An arginine, with a charged tip on a long aliphatic stem, marks one end of the binding site on the target, a bacterial endoribonuclease L-PSP. From there the site runs along a helix rich in alanine and leucine, through a glycine-containing loop, to a more polar edge.

Target sequence: MPEPRGSTDDPHHGSTLTTARDGFVQPVGVREVAAYTHAIVRPGVPVFLTGQVAWDTDGRVVGVGDIAAQTAQVWRNIALVLAGIGAGMNDIVKLTTYTTDAAHRDVIGAERARHFAPGRFPASTFLVVAGLADPELLVEIEAIAVLPTA

Starting minibinder, 65 residues: SPAVTFPQIAALLGELDEDNPEAAAEMFAAYPKGLDDARANKDKTFDVKYTDDGKDETVKVDSGQ

Predicted structure:
């Protein structure tokens, strides 16, 4: 029986919900952006991470004046928090990014891209704010994760 | 060798990052995949491998499975 091309060639239905059973939702009719997912529906235990900034263990700012170094330190801190609770980067469902200058966007985006595969980016909010807890801090990232149940 | 717990692996990562950032970067890269694979396979433990000052190291991690 020949397969109708229309039923196998409905790429928008399948493509815009390519991982719907995995909970990643990119709906038709909302602007598609590769660097984040519009909605993530995932069962499990919600985990709320404290926003991370570029502090080392002594509370010193790593990478003063250097957005790339600060963003890398933020991700190091997130990775350590996740490891301590038995979570990994792929358990993150939401990122909220606060930065002090819109010009930081591409550097912050490039560093985030190192941690996630295409099609598996968390949902995301990106904001420019007047300042963070310390004037030398350039970026803060707040993550929400979901741990799978046993 | 006995498996380390999640708080123990996090402490090791933090100490390694202070002492040898290149080795820590290797562990940071390997850990998420090891965890994901252990969950998918229902393995009780997984290995995280890294090189520290020319010596190959393996840490066995309790996966929580």
């Amino acid at each position: 029986m020949p397969e109708p091309r229309g039923s196998t060639d409905d790429p928008h239905h399948g493509s815009t919900l390519t991982t719907a059973r995995d909970g990643f939702v990119q709906p038709v009719g909302v602007r598609e952006v590769a660097a984040y997912t519009h909605a993530i529906v995932r069962p499990g235990v919600p985990v709320f991470l404290t926003g991370q900034v570029a502090w080392d263990t002594d509370g010193r700012v790593v990478g003063v004046g250097d957005i790339a170094a600060q963003t890398a330190q933020v991700w190091r801190n997130i990775a350590l928090v996740l490891a301590g609770i038995g979570a990994g980067m792929n358990d993150i469902v939401k990122l909220t990014t606060y930065t002090t200058d819109a010009a930081h966007r591409d550097v912050i985006g490039a560093e985030r891209a190192r941690h996630f595969a295409p099609g598996r980016f968390p949902a995301s909010t990106f904001l420019v704010v007047a300042g963070l807890a310390d004037p030398e801090l350039l970026v803060e990232i707040e993550a929400i994760a979901v741990l799978p149940t046993a | 060798s006995p498996a380390v717990t999640f708080p123990q692996i996090a402490a090791l990562l933090g100490e390694l990052d202070e002492d040898n950032p290149e080795a820590a970067a290797e562990m940071f890269a390997a850990y998420p995949k090891g965890l994901d694979d252990a969950r998918a396979n229902k393995d009780k433990t997984f290995d995280v491998k890294y090189t520290d000052d020319g010596k190959d190291e393996t840490v066995k991690v309790d996966s929580g499975q």

All structures here are modeled, and each outcome is a prediction from a computed interface score, not a measurement.

On the binder's first helix, F6, A10 and L13 cover target I85 and G86, A83, and L80 respectively, while D17 pairs with target R76. On its second helix, F28, Y31 and L35 add packing, and D36 and R39 reach target N90 and D91. Every mutation is in the binder, and each round starts from the running best and is compared with it.

## Round 1: L13F+R39K

L13F+R39K is predicted to be very harmful. Binder L13 rests on target L80, while R39 forms a salt bridge with target D91, hydrogen-bonds to the G86 backbone and lies against P148. The variant cannot be placed reliably, and the two mutations' effects cannot be separated.

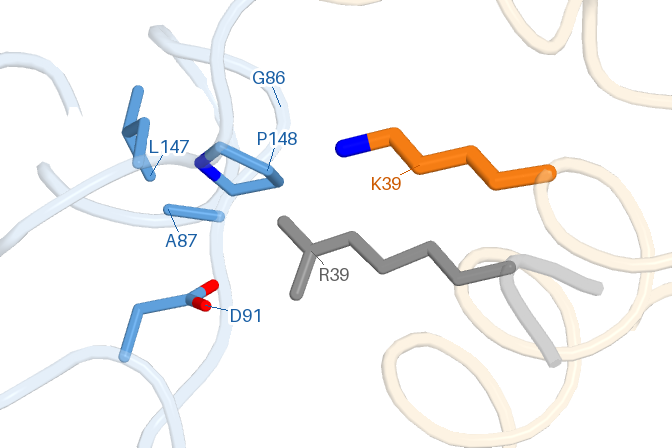
R39K, with the old side chain gray, the new one orange, and target G86, D91 and P148 among the residues in blue. Each close-up shows one of several predicted models, with close polar atoms joined by dashes; the text follows the consensus of the predictions, so the two can differ.

## Round 2: F28L+R39K

With F28L+R39K, computed binding goes down sharply. The binder's F28 ring spans target R76, A79 and L80. Leucine offers less surface, and lysine lacks arginine's broad hydrogen-bonding head. Either could matter, but there is no dependable model of the complex to check.

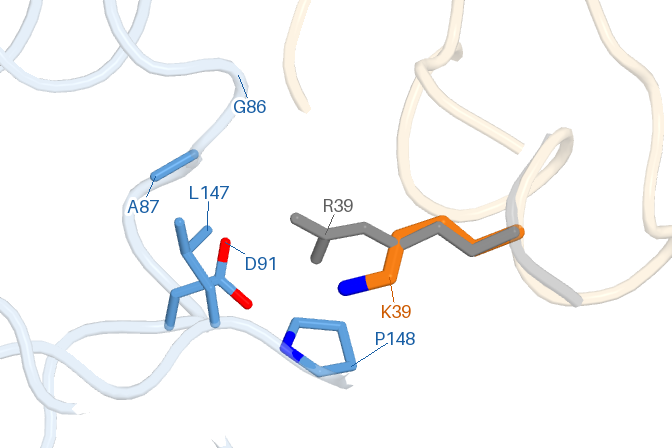
R39K overlaid on the earlier design's pose, near target G86, D91 and P148.

## Round 3: F6Y+F28I

F6Y+F28I is inferior by the score. Binder F6 lies against target I85 and G86, where tyrosine would add a polar hydroxyl, and isoleucine replaces the flat F28 ring with a branched chain. The variant's placement is uncertain, leaving the cause open.

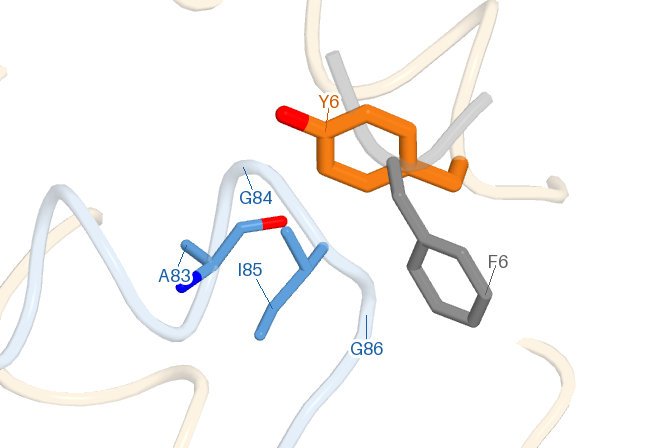
F6Y beside target A83, G84, I85 and G86.

## Round 4: D17W+L35Q

Predicted affinity decreases with D17W+L35Q. The binder gives up the charge that pairs with target R76 and puts an amide where leucine meets target A87. Both are plausible costs, though the new contacts are unresolved.

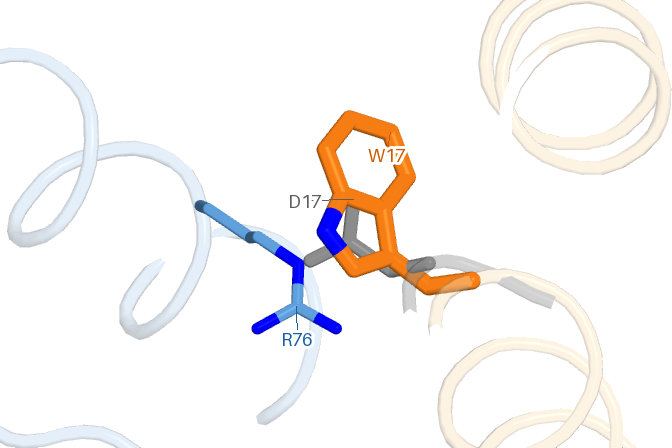
D17W beside target R76.

## Round 5: D17F

D17F alone is predicted to be harmful. Phenylalanine cannot keep the salt bridge to target R76, and no trustworthy pose shows what it does instead. In this background, the charge pair may help hold the binder in place.

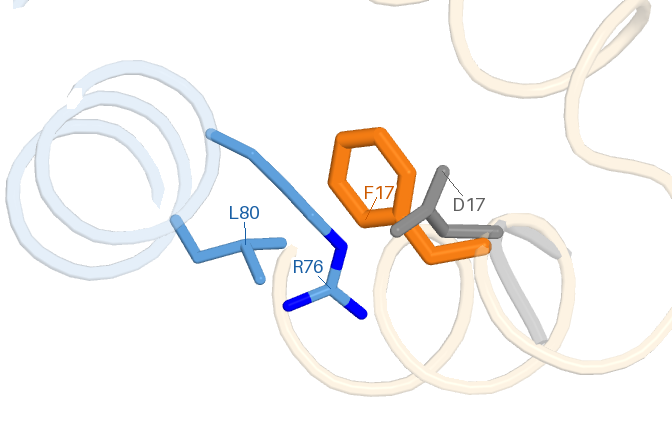
D17F overlaid on the earlier design's pose, with target R76 and L80.

## Round 6: P7V+D17L

Computed binding goes down with P7V+D17L. Binder P7 only grazes target G84, while leucine at 17 again removes the charge facing target R76. That shared loss may explain the decline, but the pose is uncertain and P7V could contribute.

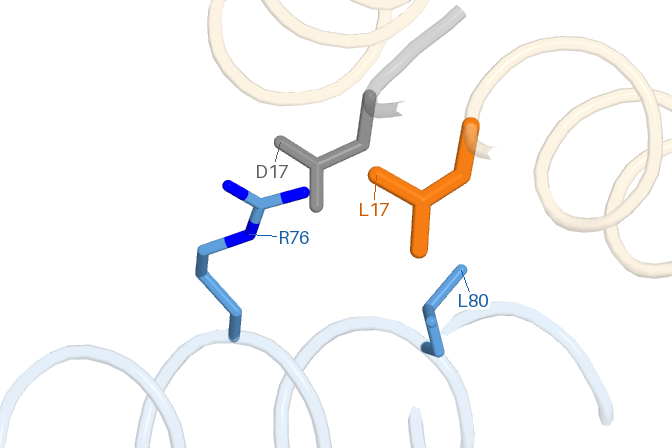
D17L near target R76 and L80.

## Round 7: L13Q

L13Q is far inferior by the score. It replaces the binder's nonpolar partner for target L80 with an amide, and no clear binding mode remains. The likely reason is that burying a polar group against leucine costs hydrogen bonds to water without replacing them.

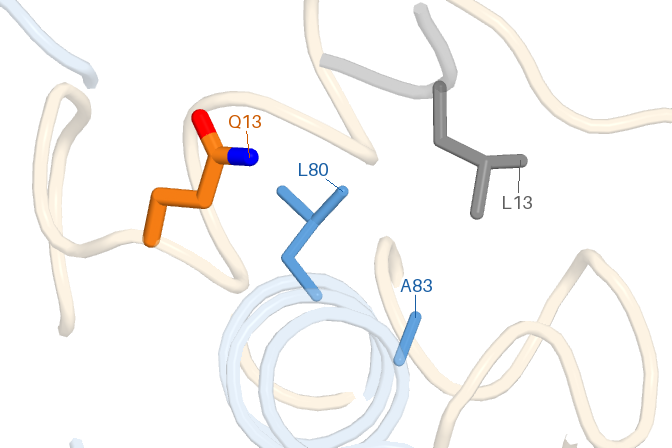
L13Q overlaid on the earlier design's pose, with target L80 and A83.

## Round 8: R39F

Predicted affinity decreases steeply with R39F. A phenyl ring can supply neither the salt bridge to target D91 nor the hydrogen bond to the G86 backbone. The variant has no reliable pose, but the result suggests that these polar links anchor the binder.

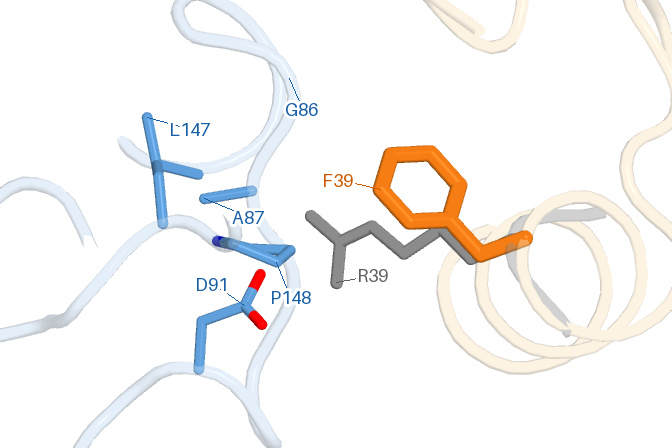
R39F overlaid on the earlier design's pose, near target G86, D91 and P148.

## Round 9: P32N

Computed binding goes up sharply with P32N. Binder P32 has no consistent target contact, whereas asparagine sits against target M89 and hydrogen-bonds to its backbone. Removing proline also restores a backbone NH, which may steady the second helix.

Nearby contacts shift too. Binder Y31 gains a hydrogen bond to the target A87 backbone, F28 trades target R76 and L80 for M89, and binder E18 loses its hydrogen bond to target T57. P32N is carried forward.

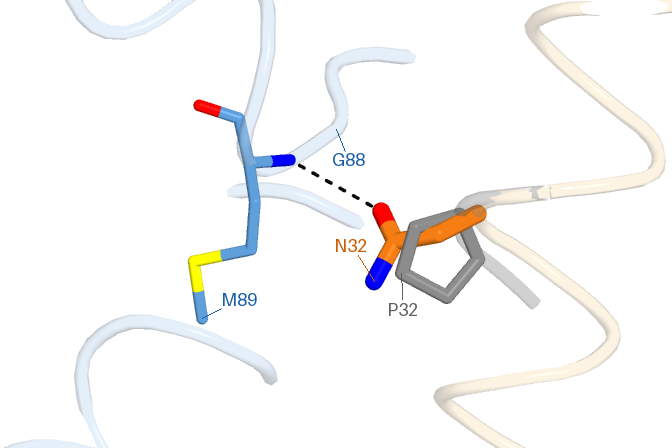
P32N beside target G88 and M89.

## Round 10: E18L+R39H

E18L+R39H is predicted to be very harmful. Binder position 18 only brushes target T57, before and after. The shorter histidine at 39 loses the links to target D91 and the G86 backbone and scarcely reaches P148. The contacts point toward R39H, although it is not tested alone.

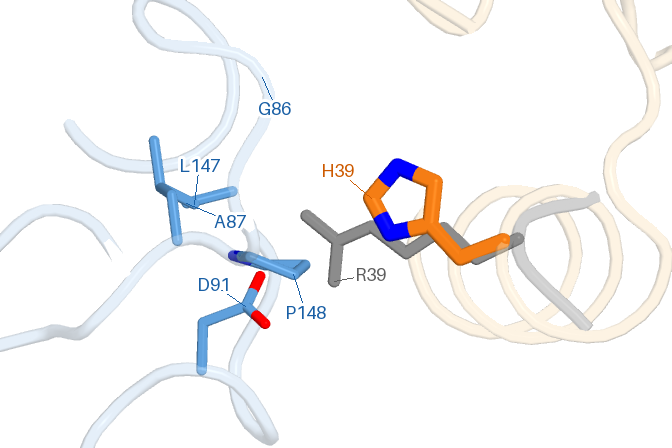
R39H near target G86, D91 and P148.

## Round 11: A25E

A25E is predicted to be harmless, with little net change. Glutamate forms a salt bridge with target R114, where alanine has no lasting contact. Binder E18 regains its hydrogen bond to target T57, and F28 shifts from target M89 back to L80. The new charge pair may only just repay the cost of shedding water. The mutation is not kept.

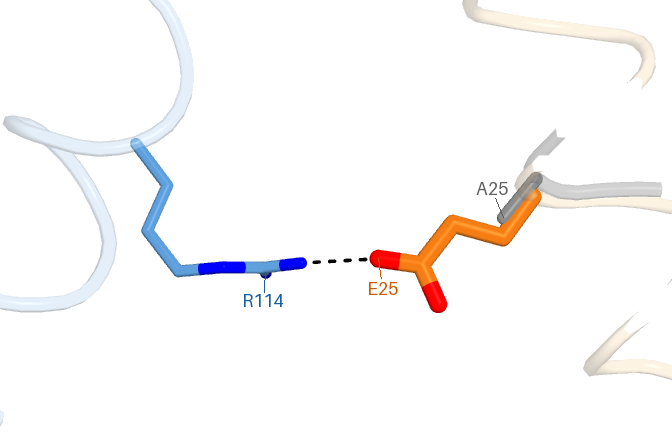
A25E beside target R114.

## Round 12: D17F

With N32 in place, D17F increases predicted affinity. The salt bridge to target R76 gives way to a ring that packs against both R76 and L80, the leucine that binder F28 left in round 9.

The same mutation is predicted to be harmful in round 5, and the backgrounds differ only at binder position 32. Perhaps N32 secures the pose enough to make exchanging charge for packing worthwhile. The running best is now D17F+P32N.

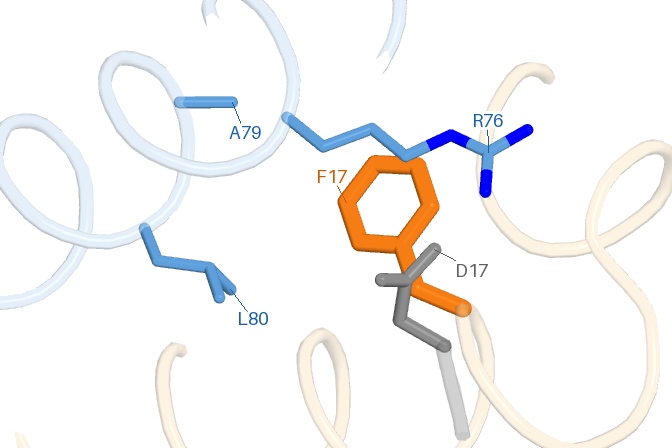
D17F with target R76, A79 and L80.

## Round 13: F17I+F28L

F17I+F28L is inferior by the score. Binder I17 still meets target R76 and L80, but L28 keeps only target A79 and loses M89. Packing also lapses between binder F6 and target I85, and between binder Y31 and target A87. The smaller side chains probably fill the interface less well, though neither can be blamed alone.

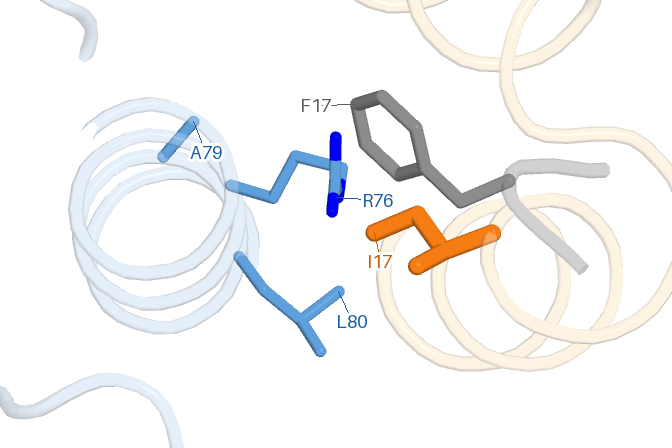
F17I with target R76, A79 and L80.

## Round 14: L35Y

L35Y sends computed binding far down. Leucine rests on target A87, while tyrosine spreads across target G86, A87, G88 and D91, hydrogen-bonding to D91 and the G86 backbone. However, binder R39 loses its own bond to that backbone, and F6 leaves target I85. The ring seems to gain its contacts at the expense of more valuable ones.

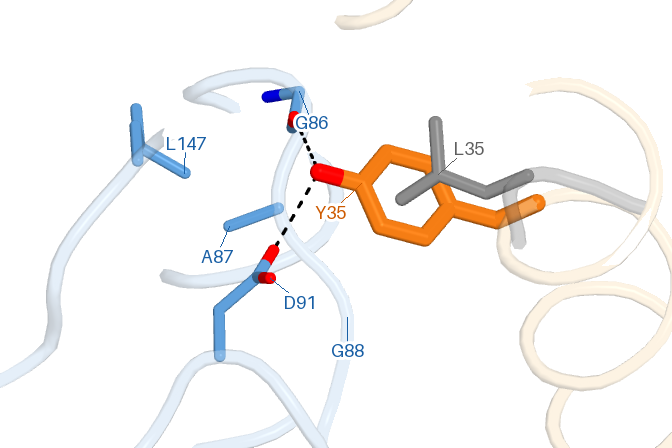
L35Y beside target G86, A87, G88 and D91.

## Round 15: I9F+A25E

I9F+A25E is predicted to be helpful. Binder I9 hardly reaches target A83, whereas phenylalanine settles against it, and E25 again pairs with target R114. The neutral result in round 11 hints that the ring matters more, but that background was different and I9F is never isolated. Both mutations join the running best.

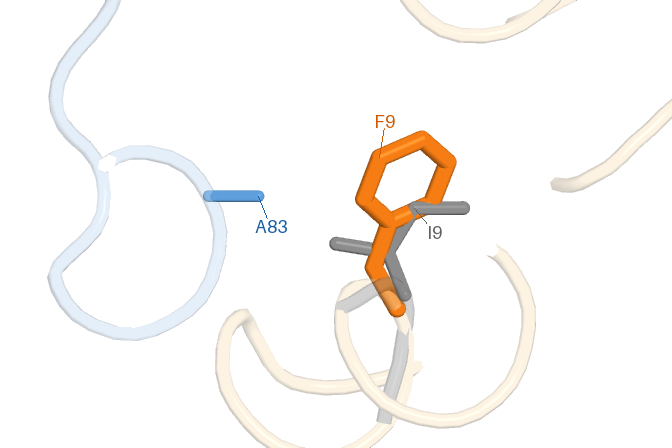
I9F beside target A83.

## Round 16: L35F

Predicted affinity decreases greatly with L35F. The ring extends beyond target A87 onto G86 and G88, but binder R39 again loses its hydrogen bond to the target G86 backbone. Binder F6 and Y31 also lose packing against target I85 and A87, respectively. Since tyrosine behaves similarly, aromatic bulk is a likelier cause than the hydroxyl.

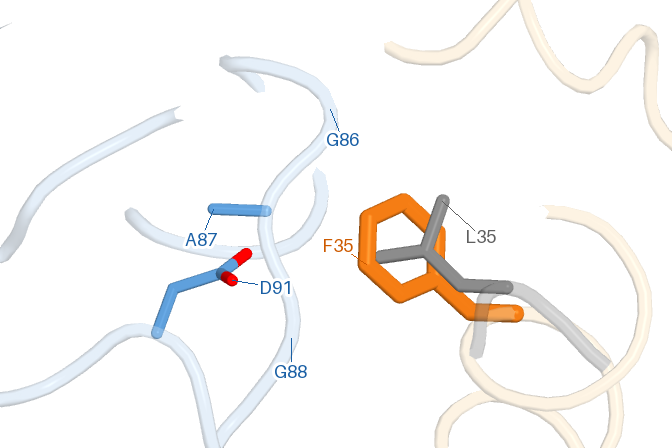
L35F beside target G86, A87, G88 and D91.

## The overall best

The best design is I9F+D17F+A25E+P32N, from round 15. It is far superior to the start by the score, and its interface is modeled with confidence.

Final sequence: SPAVTFPQFAALLGELFEDNPEAAEEMFAAYNKGLDDARANKDKTFDVKYTDDGKDETVKVDSGQ

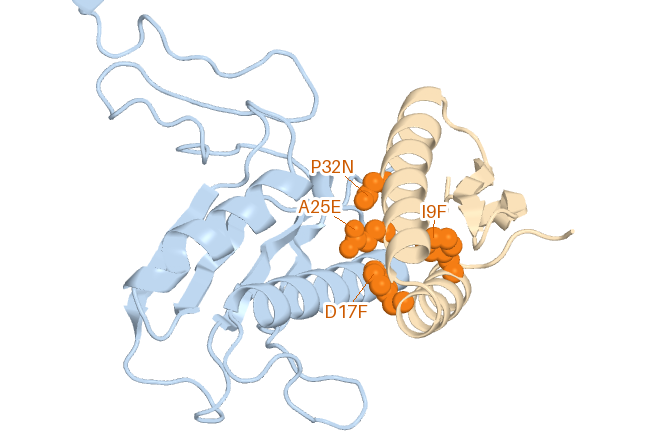
The final complex, with the target pale blue, the binder pale orange and side chains that differ from the start as orange spheres.

## What this target wants

The predictions favor nonpolar cover over target A79, L80, A83 and I85, supplied by binder F6, F9, A10, L13, F17, F28 and Y31. Opposite target R76, phenylalanine at 17 is preferred to aspartate only once binder N32 is present.

Along the target's loop and polar edge, they favor well-placed hydrogen bonds: binder Y31 to the target A87 backbone, N32 to the target M89 backbone, and R39 to the target G86 backbone, alongside its salt bridge with D91. Binder D36 meets target N90 but is untested, and E25 against target R114 appears tolerated, with no demonstrated benefit alone.

The predictions argue against proline at binder position 32, glutamine at 13, replacing R39, shrinking F17 and F28 together, and aromatic rings at 35, where leucine appears to leave room for its neighbors' contacts.